The target is the RNA-binding S4 domain-containing protein from a Flavobacteriales bacterium.

Target sequence: MRIDKFLWCVRLARTRSEATGFCSNGKVMIDDEIVKPSKMIYPNAVLKFKVNPIWRSFKIIEIPKSRVGAKLVNTLIIETTTQADLDLIHQIAQTNRENRSQGLKGRPTKKDRRDLDDWTN

Starting binder, a nanobody numbered sequentially along its chain: QVQLVESGGGLVQAGGSLRLSCAASRSTVFVPHMGWYRQAPGKQRELVADIDFFGSANYADSVKGRFTIARDNAKNTAYLQMNSLKPEDTAVYYCNAAAMGGGYEDLWGQGTQVTVSS

Predicted complex (target, then binder):
Amino acid sequence: MRIDKFLWCVRLARTRSEATGFCSNGKVMIDDEIVKPSKMIYPNAVLKFKVNPIWRSFKIIEIPKSRVGAKLVNTLIIETTTQADLDLIHQIAQTNRENRSQGLKGRPTKKDRRDLDDWTN
Amino acid sequence: QVQLVESGGGLVQAGGSLRLSCAASRSTVFVPHMGWYRQAPGKQRELVADIDFFGSANYADSVKGRFTIARDNAKNTAYLQMNSLKPEDTAVYYCNAAAMGGGYEDLWGQGTQVTVSS
């Protein structure tokens, strides 16, 4: 099965077109190589998504015949992101929360402008 | 267990603005997609807007140019800015998310009433 179809089948992408875009934009690796949407995949391959500052990692368990329901996704992929990377994400999130609660909230810099900050106020 | 925490909504006059927010209860969970559906009385639930983890958004034709969806991946939170509101935008708005945090889940919020008076 092509990787772009697989991403759609396991509900990591909402549409085939989105799945193709993830691959074309360099957001997807198979076995530590950035892949084209047409890359063929097999069981035991390692799928990674670029989720700054880390790559979230998944082991492919089984190749489905078609798009599956949400409850079946867990039979097809298992997250294998390292605990070190999960701890890093958790630490960054906790630090941001602590800074907000302690009144250490600076306004974002011009380069750090986030539309979301305007929305949380 | 991952939950969606919704806020925002309420009563506003036509032409006004509202902002909805929806947060996954754990920041370390992978959330491939987030979005809003709405349901008016006597109508079927319809997609309003959704956004993938990489920031690509889709909008219903009826809200294009008036609504903006964005997300903060560090907080696993999505925001729906609703501008130039019309009485036909009156509905219950439901947050929906795909979440991966000990397994894949399809999550729905409890819903938030938005009422636009003429």

All structures and binding outcomes described here were computed, not measured.

## Trial 1: position 102

The first mutation was p.Gly102Asp, in the binder's CDR3, where glycine had no stable contact with the target. It likely made the binder tighter than the starting design, and the variant became the current lead.

The backbone of Asp102 formed a hydrogen bond to the target's Asn74, while the binder's Asn58 lost one to the target's Glu18. Since the new bond did not use the side chain, replacing a flexible glycine may simply have steadied the loop.

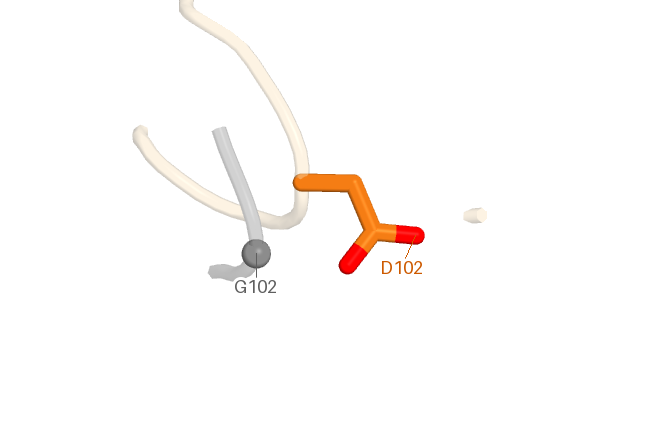
The p.Gly102Asp site, with the old residue gray and the new one orange; target residues are blue in close-ups, but none is near enough to be drawn here. The close-ups each come from a single predicted structure, whose polar contacts are dashed; only those that persist from model to model count as bonds in the text.

## Trial 2: positions 32, 54 and 103

This trial combined p.Pro32Tyr (CDR1), p.Phe54Ala (CDR2) and p.Gly103Leu (CDR3). Pro32 had rested on the target's Leu12, Phe54 had lain against its Phe22 and Lys27, and Gly103 had grazed its Asn74. With these mutations, affinity was predicted to fall sharply, so the current lead stayed.

No reliable binding arrangement emerged. Removing an aromatic contact and adding bulk at small residues were both plausible causes.

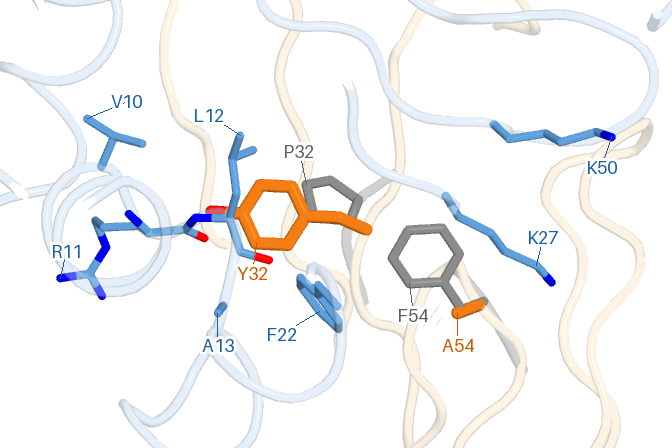
p.Pro32Tyr and p.Phe54Ala overlaid on the earlier pose, near the target's Leu12, Phe22 and Lys27.

## Trial 3: positions 30, 53 and 102

Next came p.Phe30Trp, p.Phe53Tyr and p.Asp102Pro. Phe30, in CDR1, had nestled among the target's Leu12, Phe49, Arg56 and Phe58; Phe53, in CDR2, had touched its Phe22, Phe49 and Val51; and Asp102 had bonded to its Asn74. The variant's affinity was estimated to be far below the current lead's, and it was dropped.

Its position on the target was uncertain. Larger rings may have crowded the hydrophobic patch, or proline, which lacks a backbone NH, may have disturbed CDR3.

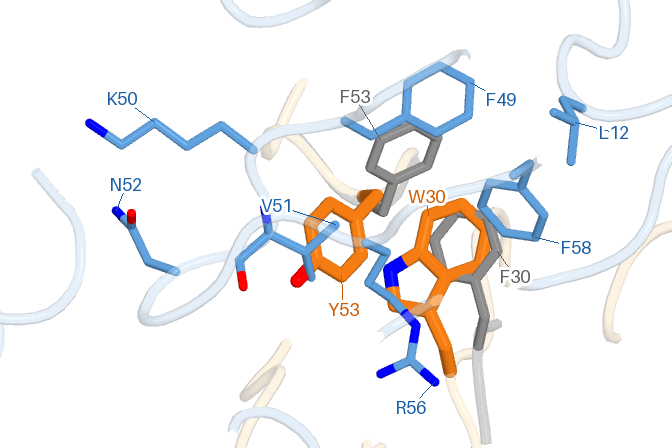
p.Phe30Trp and p.Phe53Tyr overlaid on the earlier pose, near the target's Phe49, Val51 and Phe58.

## Trial 4: positions 32 and 52

Here p.Pro32Leu accompanied p.Asp52Asn. Pro32 had touched the target's Leu12, while Asp52, in CDR2, had rested on its Phe22 close to the negatively charged Glu18. The pair likely tightened binding relative to the current lead, and both were carried forward.

Leu32 kept the Leu12 contact, and Asn52 hydrogen-bonded to Glu18 while staying against Phe22. Nearby, the backbone of the binder's Val29 gained a bond to the target's Arg56. Exchanging a repelling carboxylate for a similarly sized hydrogen-bond donor was an attractive explanation, although neither mutation was tested alone.

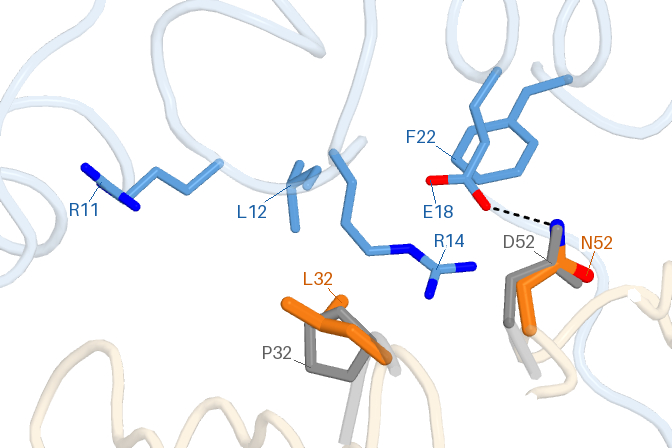
p.Asp52Asn and p.Pro32Leu beside the target's Leu12, Glu18 and Phe22.

## Trial 5: positions 29, 51 and 54

The mutations were p.Val29Tyr, p.Ile51Leu and p.Phe54Ile. Val29 had bonded to the target's Arg56, Ile51 had brushed its Thr120, and Phe54 had spread across its Phe22, Lys27, Val28, Phe49 and Lys50. With these changes, affinity was expected to drop steeply, and the current lead was kept.

The binder shifted. Tyr29 only skimmed Arg56, Leu51 had no lasting contact, and Ile54 retained just Phe22 and Lys27. A short, branched side chain probably covered less surface than the ring, though the other mutations may have contributed.

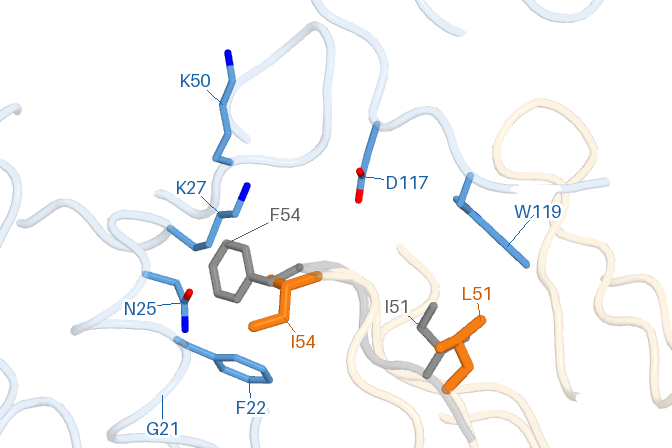
p.Phe54Ile and p.Ile51Leu with target residues including Phe22, Lys27 and Trp119.

## Trial 6: positions 27, 33 and 58

This variant carried p.Ser27Gly and p.His33Tyr in CDR1, with p.Asn58Gly in CDR2. Ser27 had lightly touched the target's Arg56, Ile89, His90 and Ala93; His33 had lain against its Arg14, which Asn58 also grazed. Estimated affinity was much lower than the current lead's, and the variant was discarded.

The complex could not be modelled with confidence. The glycines may have loosened the loops, or tyrosine may have fitted poorly beside Arg14.

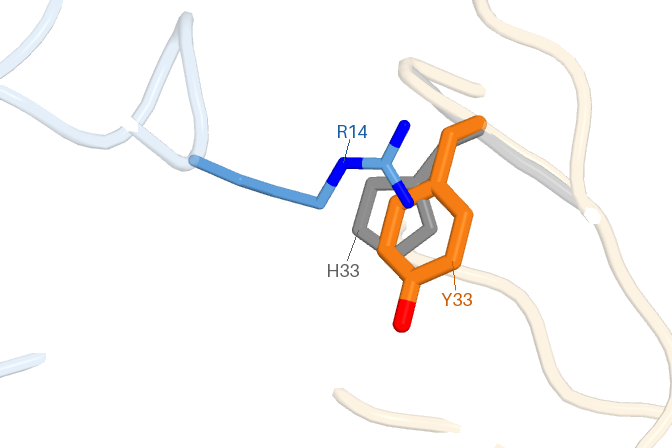
p.His33Tyr overlaid on the earlier pose, beside the target's Arg14.

## Trial 7: position 33

The single mutation p.His33Gln replaced the ring lying against the target's Arg14. It likely made the binder looser than the current lead and was not kept.

Gln33 still touched Arg14, so the contacts did not explain the loss. Histidine's compact, flat ring may suit arginine's planar guanidinium group better than a flexible amide does.

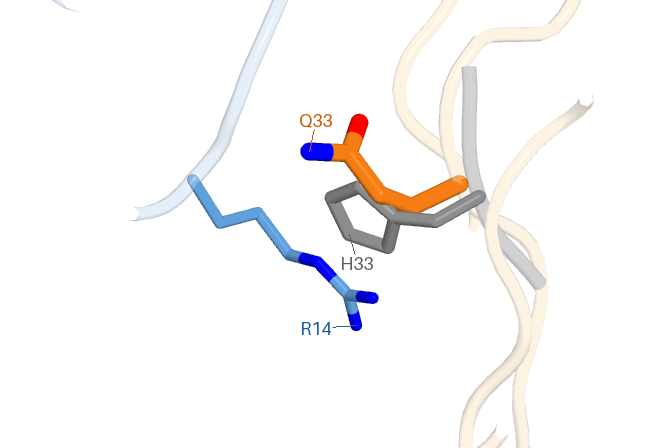
p.His33Gln beside the target's Arg14.

## Trial 8: positions 100, 102 and 103

CDR3 received p.Met100Leu, p.Asp102Glu and p.Gly103Ser. In the current lead, Met100 had touched the target's Val73, while Asp102 and Gly103 only brushed its Asn74. With these mutations, affinity was predicted to rise, and the variant became the current lead.

Leu100 settled against the target's Phe58. The backbones of the binder's Gly101 and Glu102 hydrogen-bonded to Asn74, which Ser103 merely grazed. The loop appeared better seated, with a hydrophobic anchor beside backbone bonds, but no single mutation could be credited.

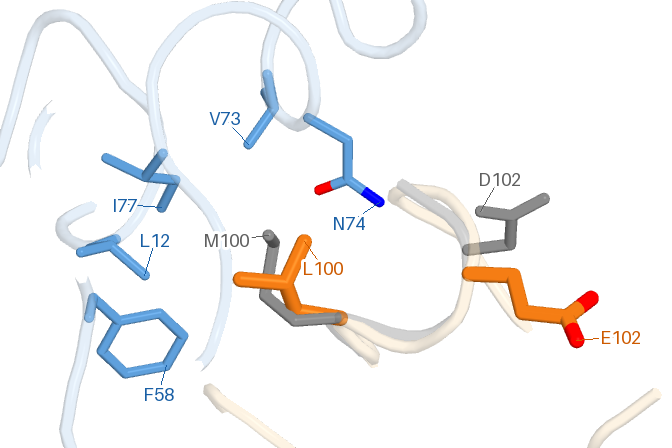
p.Met100Leu and p.Asp102Glu near the target's Phe58, Val73 and Asn74.

## Trial 9: positions 29 and 54

This trial paired p.Val29Trp with p.Phe54Leu. Val29 had by now only skimmed the target's Arg56, whereas Phe54 had covered its Phe22, Lys27, Val28 and Phe49. The variant's affinity was estimated to be far lower than the current lead's, and it was set aside.

The binder adopted a different pose, in which Trp29 had no stable partner and Leu54 touched only Lys27. As in trial 5, added bulk at position 29 came with loss of the ring at 54, so either could have been responsible.

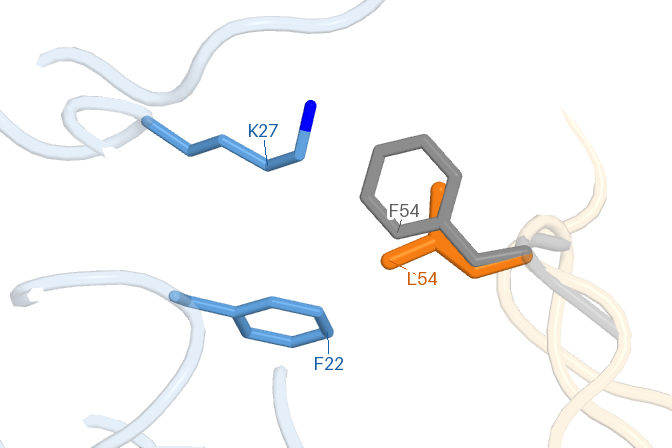
p.Phe54Leu near the target's Phe22 and Lys27, with the old binder overlaid on the new pose.

## Trial 10: position 28

The mutation p.Thr28Glu altered a CDR1 residue that had touched the target's Leu86 and His90 and bonded through its backbone to the target's Arg56. It likely made the binder much looser than the current lead and was rejected.

Glu28 kept the backbone bond but lost Leu86 and His90. The binder's Phe30 also lost the target's Phe49, and its Phe54 lost the target's Val28. A long, charged side chain probably suited this partly hydrophobic spot less well than compact threonine.

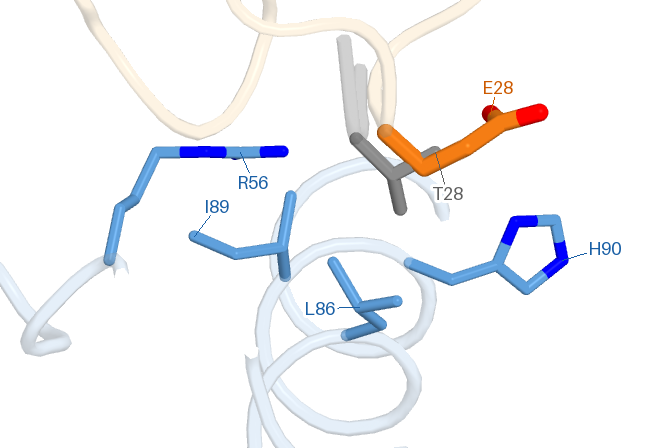
p.Thr28Glu among the target's Arg56, Leu86, Ile89 and His90.

## Trial 11: position 100

Next, p.Leu100His replaced the leucine resting on the target's Phe58. With histidine there, affinity was expected to fall greatly, so the current lead stood.

His100 touched the target's Leu12 as well as Phe58, but the binder shifted. Its Phe30 lost Phe58, and its Phe53 lost the target's Phe22 and Phe49. A polar ring in this greasy site may have displaced the aromatic anchors, a cost that new contacts elsewhere did not repay.

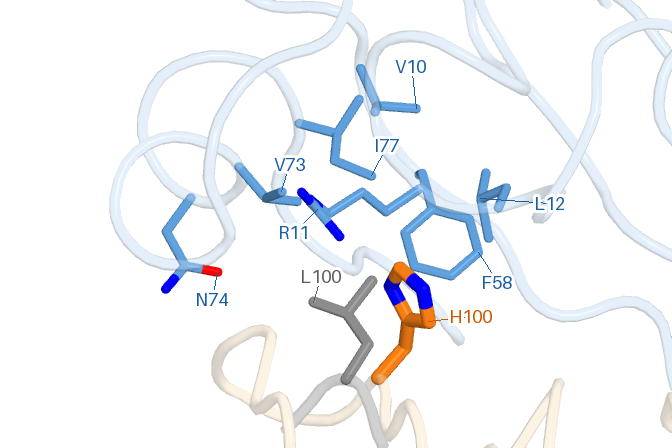
p.Leu100His near the target's Leu12, Phe58, Val73 and Ile77.

## Trial 12: position 33

Here p.His33Tyr was tried alone, again replacing the histidine against the target's Arg14. The variant's affinity was estimated to be far below the current lead's, and it was not retained.

No dependable pose was found. Tyrosine alone was therefore enough to upset this design, perhaps because its longer ring was hard to accommodate among the surrounding side chains.

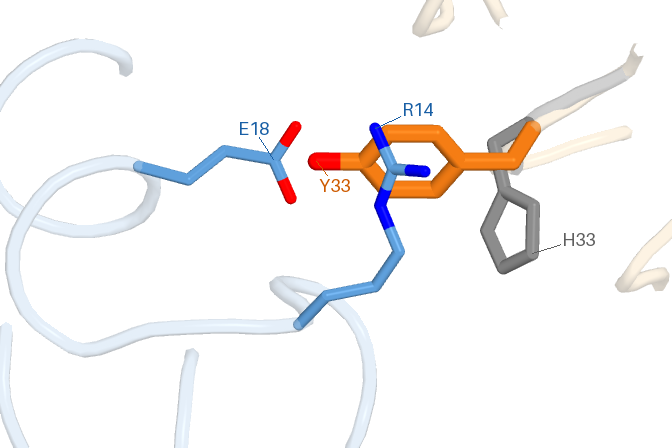
p.His33Tyr overlaid on the earlier pose, near the target's Arg14 and Glu18.

## Trial 13: positions 52 and 103

This trial joined p.Asn52Asp to p.Ser103Pro. Asn52 had hydrogen-bonded to the target's Glu18 and touched its Phe22, while Ser103 had brushed its Asn74. The pair likely weakened binding greatly relative to the current lead, and both were dropped.

The binder's placement became uncertain. Restoring a negative charge near Glu18 fitted the interpretation of trial 4, but proline could also have distorted CDR3.

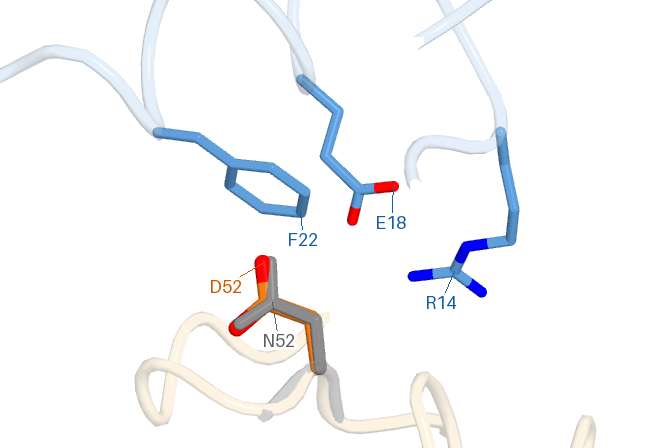
p.Asn52Asp overlaid on the earlier pose, near the target's Arg14, Glu18 and Phe22.

## Trial 14: position 27

The mutation p.Ser27Tyr changed a residue that had lightly touched the target's Arg56, Ile89, His90 and Ala93. With tyrosine there, affinity was predicted to plunge, and the current lead remained.

No trustworthy complex emerged. Serine's faint contacts did not mean there was spare room: a large ring may have crowded the target's helix or reshaped CDR1.

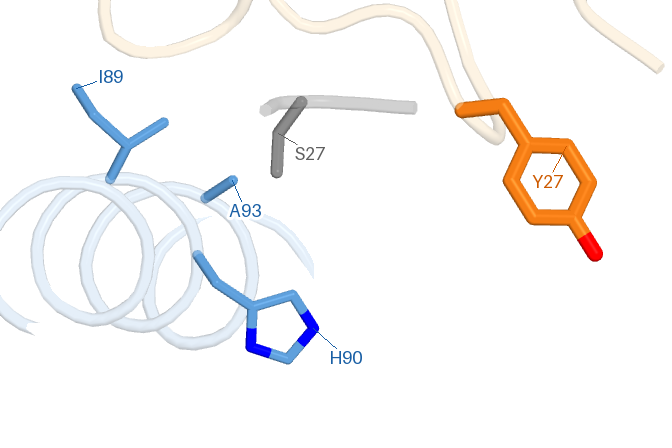
p.Ser27Tyr overlaid on the earlier pose, near the target's Ile89, His90 and Ala93.

## Trial 15: positions 30, 50 and 58

The mutations were p.Phe30Pro, p.Asp50Glu and p.Asn58Gly. Phe30 had lain among the target's Phe49, Val51, Arg56 and Phe58; Asp50, in CDR2, had formed a salt bridge with its Arg14; and Asn58 had grazed that arginine. Estimated affinity was far lower than the current lead's, and the variant was discarded.

Its binding mode was unresolved. Proline removed an aromatic anchor, and glutamate kept the charge but changed its reach; the trial could not apportion the damage.

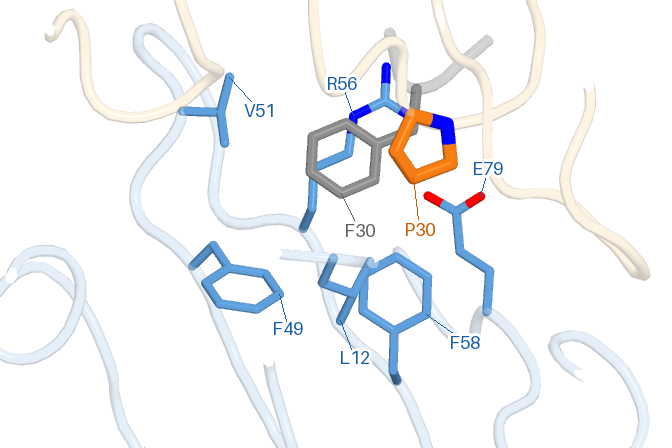
p.Phe30Pro overlaid on the earlier pose, among the target's Phe49, Val51, Arg56 and Phe58.

## Trial 16: positions 27, 30 and 101

This variant combined p.Ser27Leu, p.Phe30Leu and p.Gly101Lys. Ser27 had skimmed the target's surface around His90, Phe30 had touched its Phe49, Val51, Arg56 and Phe58, and the Gly101 backbone had bonded to its Asn74. Together they likely made the binder much looser than the current lead, and none was kept.

Leu27 rested on His90 and Leu30 retained phenylalanine's partners, but Lys101 had no stable contact. The pose shifted, and the binder's Asn52 and Phe54 lost contacts. Position 101 may need glycine's backbone freedom, although this was not isolated.

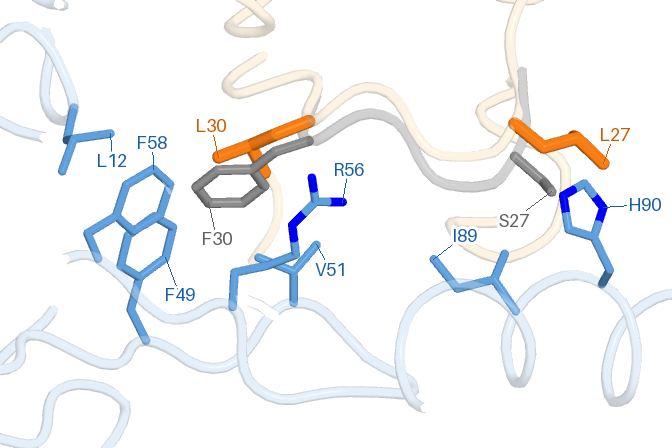
p.Phe30Leu and p.Ser27Leu near the target's Phe49, Phe58 and His90.

## Trial 17: positions 27, 100 and 104

Next came p.Ser27Val, p.Leu100Phe and p.Tyr104Asp. Ser27 had brushed the target around His90, Leu100 had touched its Phe58, and Tyr104, in CDR3, had lain against its Arg11, Ala70 and Val73. With these mutations, affinity was expected to fall steeply, leaving the current lead in place.

No convincing pose resulted. Aspartate could hardly replace tyrosine's broad surface, and a ring at position 100 may again have fitted badly.

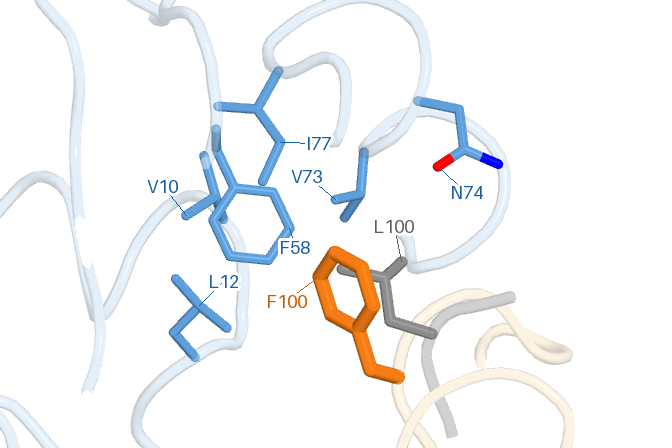
p.Leu100Phe near the target's Leu12, Phe58, Val73 and Ile77.

## Trial 18: positions 33, 53 and 56

This trial brought together p.His33Tyr, p.Phe53Val and p.Ser56Gly. His33 had touched the target's Arg14, Phe53 had touched its Phe22, Phe49 and Val51, and Ser56, in CDR2, had no regular partner. The variant's affinity was estimated to be lower than the current lead's, and it was dropped.

Tyr33 lay against Arg14, Val53 kept only Val51, and Gly56 remained free. The predicted loss was milder than with p.His33Tyr alone, so tyrosine's cost depended on context. The smaller CDR2 residues may have made room for it while sacrificing aromatic contacts.

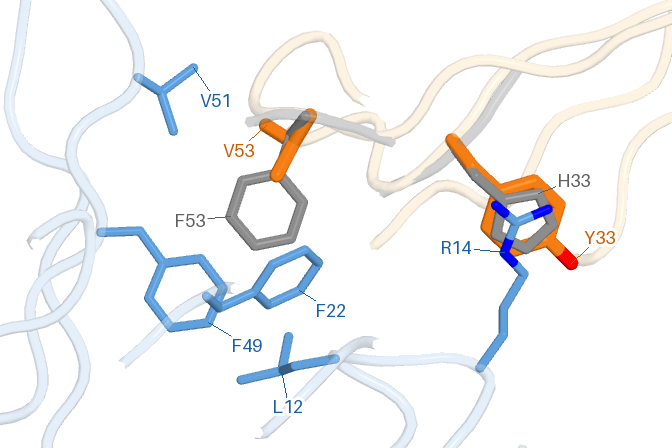
p.Phe53Val and p.His33Tyr near the target's Arg14, Phe22, Phe49 and Val51.

## Trial 19: positions 30 and 54

Here p.Phe30Lys accompanied p.Phe54Trp. Phe30 had contacted the target's Phe49, Val51, Arg56 and Phe58, and Phe54 its Phe22, Lys27, Val28 and Phe49. The pair likely made the binder far looser than the current lead and was not adopted.

The binder could not be placed reliably. Lysine would bring a positive charge into a hydrophobic patch beside Arg56, while tryptophan may have been too large at position 54.

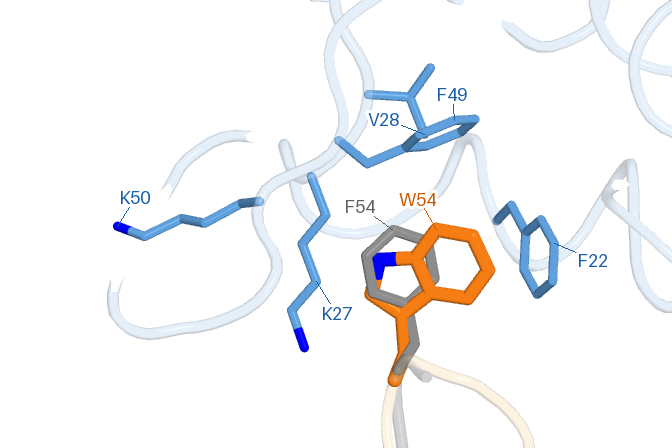
p.Phe54Trp overlaid on the earlier pose, near the target's Phe22, Lys27, Val28 and Phe49.

## The resulting design

The best design came from trial 8 and differed from the start by p.Pro32Leu, p.Asp52Asn, p.Met100Leu, p.Gly102Glu and p.Gly103Ser. It was predicted to bind far better than the start, with a confidently modelled interface.

Final sequence: QVQLVESGGGLVQAGGSLRLSCAASRSTVFVLHMGWYRQAPGKQRELVADINFFGSANYADSVKGRFTIARDNAKNTAYLQMNSLKPEDTAVYYCNAAALGESYEDLWGQGTQVTVSS

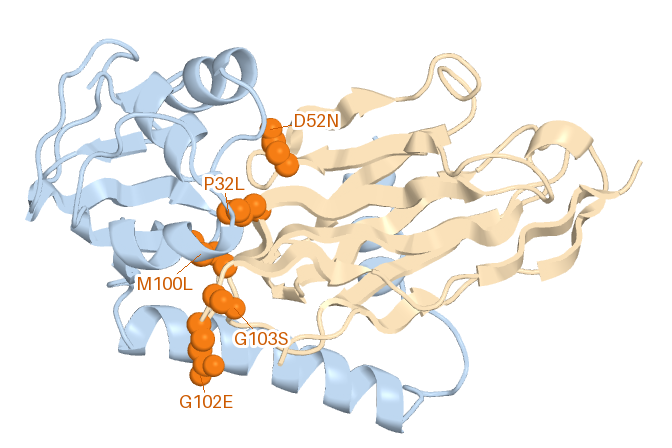
The final complex, with the target pale blue, the binder pale orange and side chains that differ from the start as orange spheres.

## What the predictions favored

The predictions favored phenylalanines at binder positions 30, 53 and 54, covering the target's hydrophobic surface around Phe22, Phe49, Val51 and Phe58. Every replacement fared worse, though always alongside other mutations. The binder's Leu32 and Leu100 extended this cover over the target's Leu12 and Phe58. Its Tyr104 lay against the target's Arg11, Ala70 and Val73, and its framework residues Ala70, Asp72 and Tyr79 met the target's Trp119.

Around this core, the preferred binder had His33 and acidic Asp50 at the target's Arg14, neutral Asn52 at its Glu18, and compact Thr28 at its Leu86 and His90. Backbone hydrogen bonds linked the binder's Thr28 to the target's Arg56, and its Gly101 and Glu102 to the target's Asn74.

Single mutations argued against tyrosine at binder position 27, glutamate at 28, glutamine or tyrosine at 33, and histidine at 100. Combined mutations suggested, less firmly, avoiding large rings at 29, a negative charge at 52, replacement of Gly101, and proline at 102 or 103.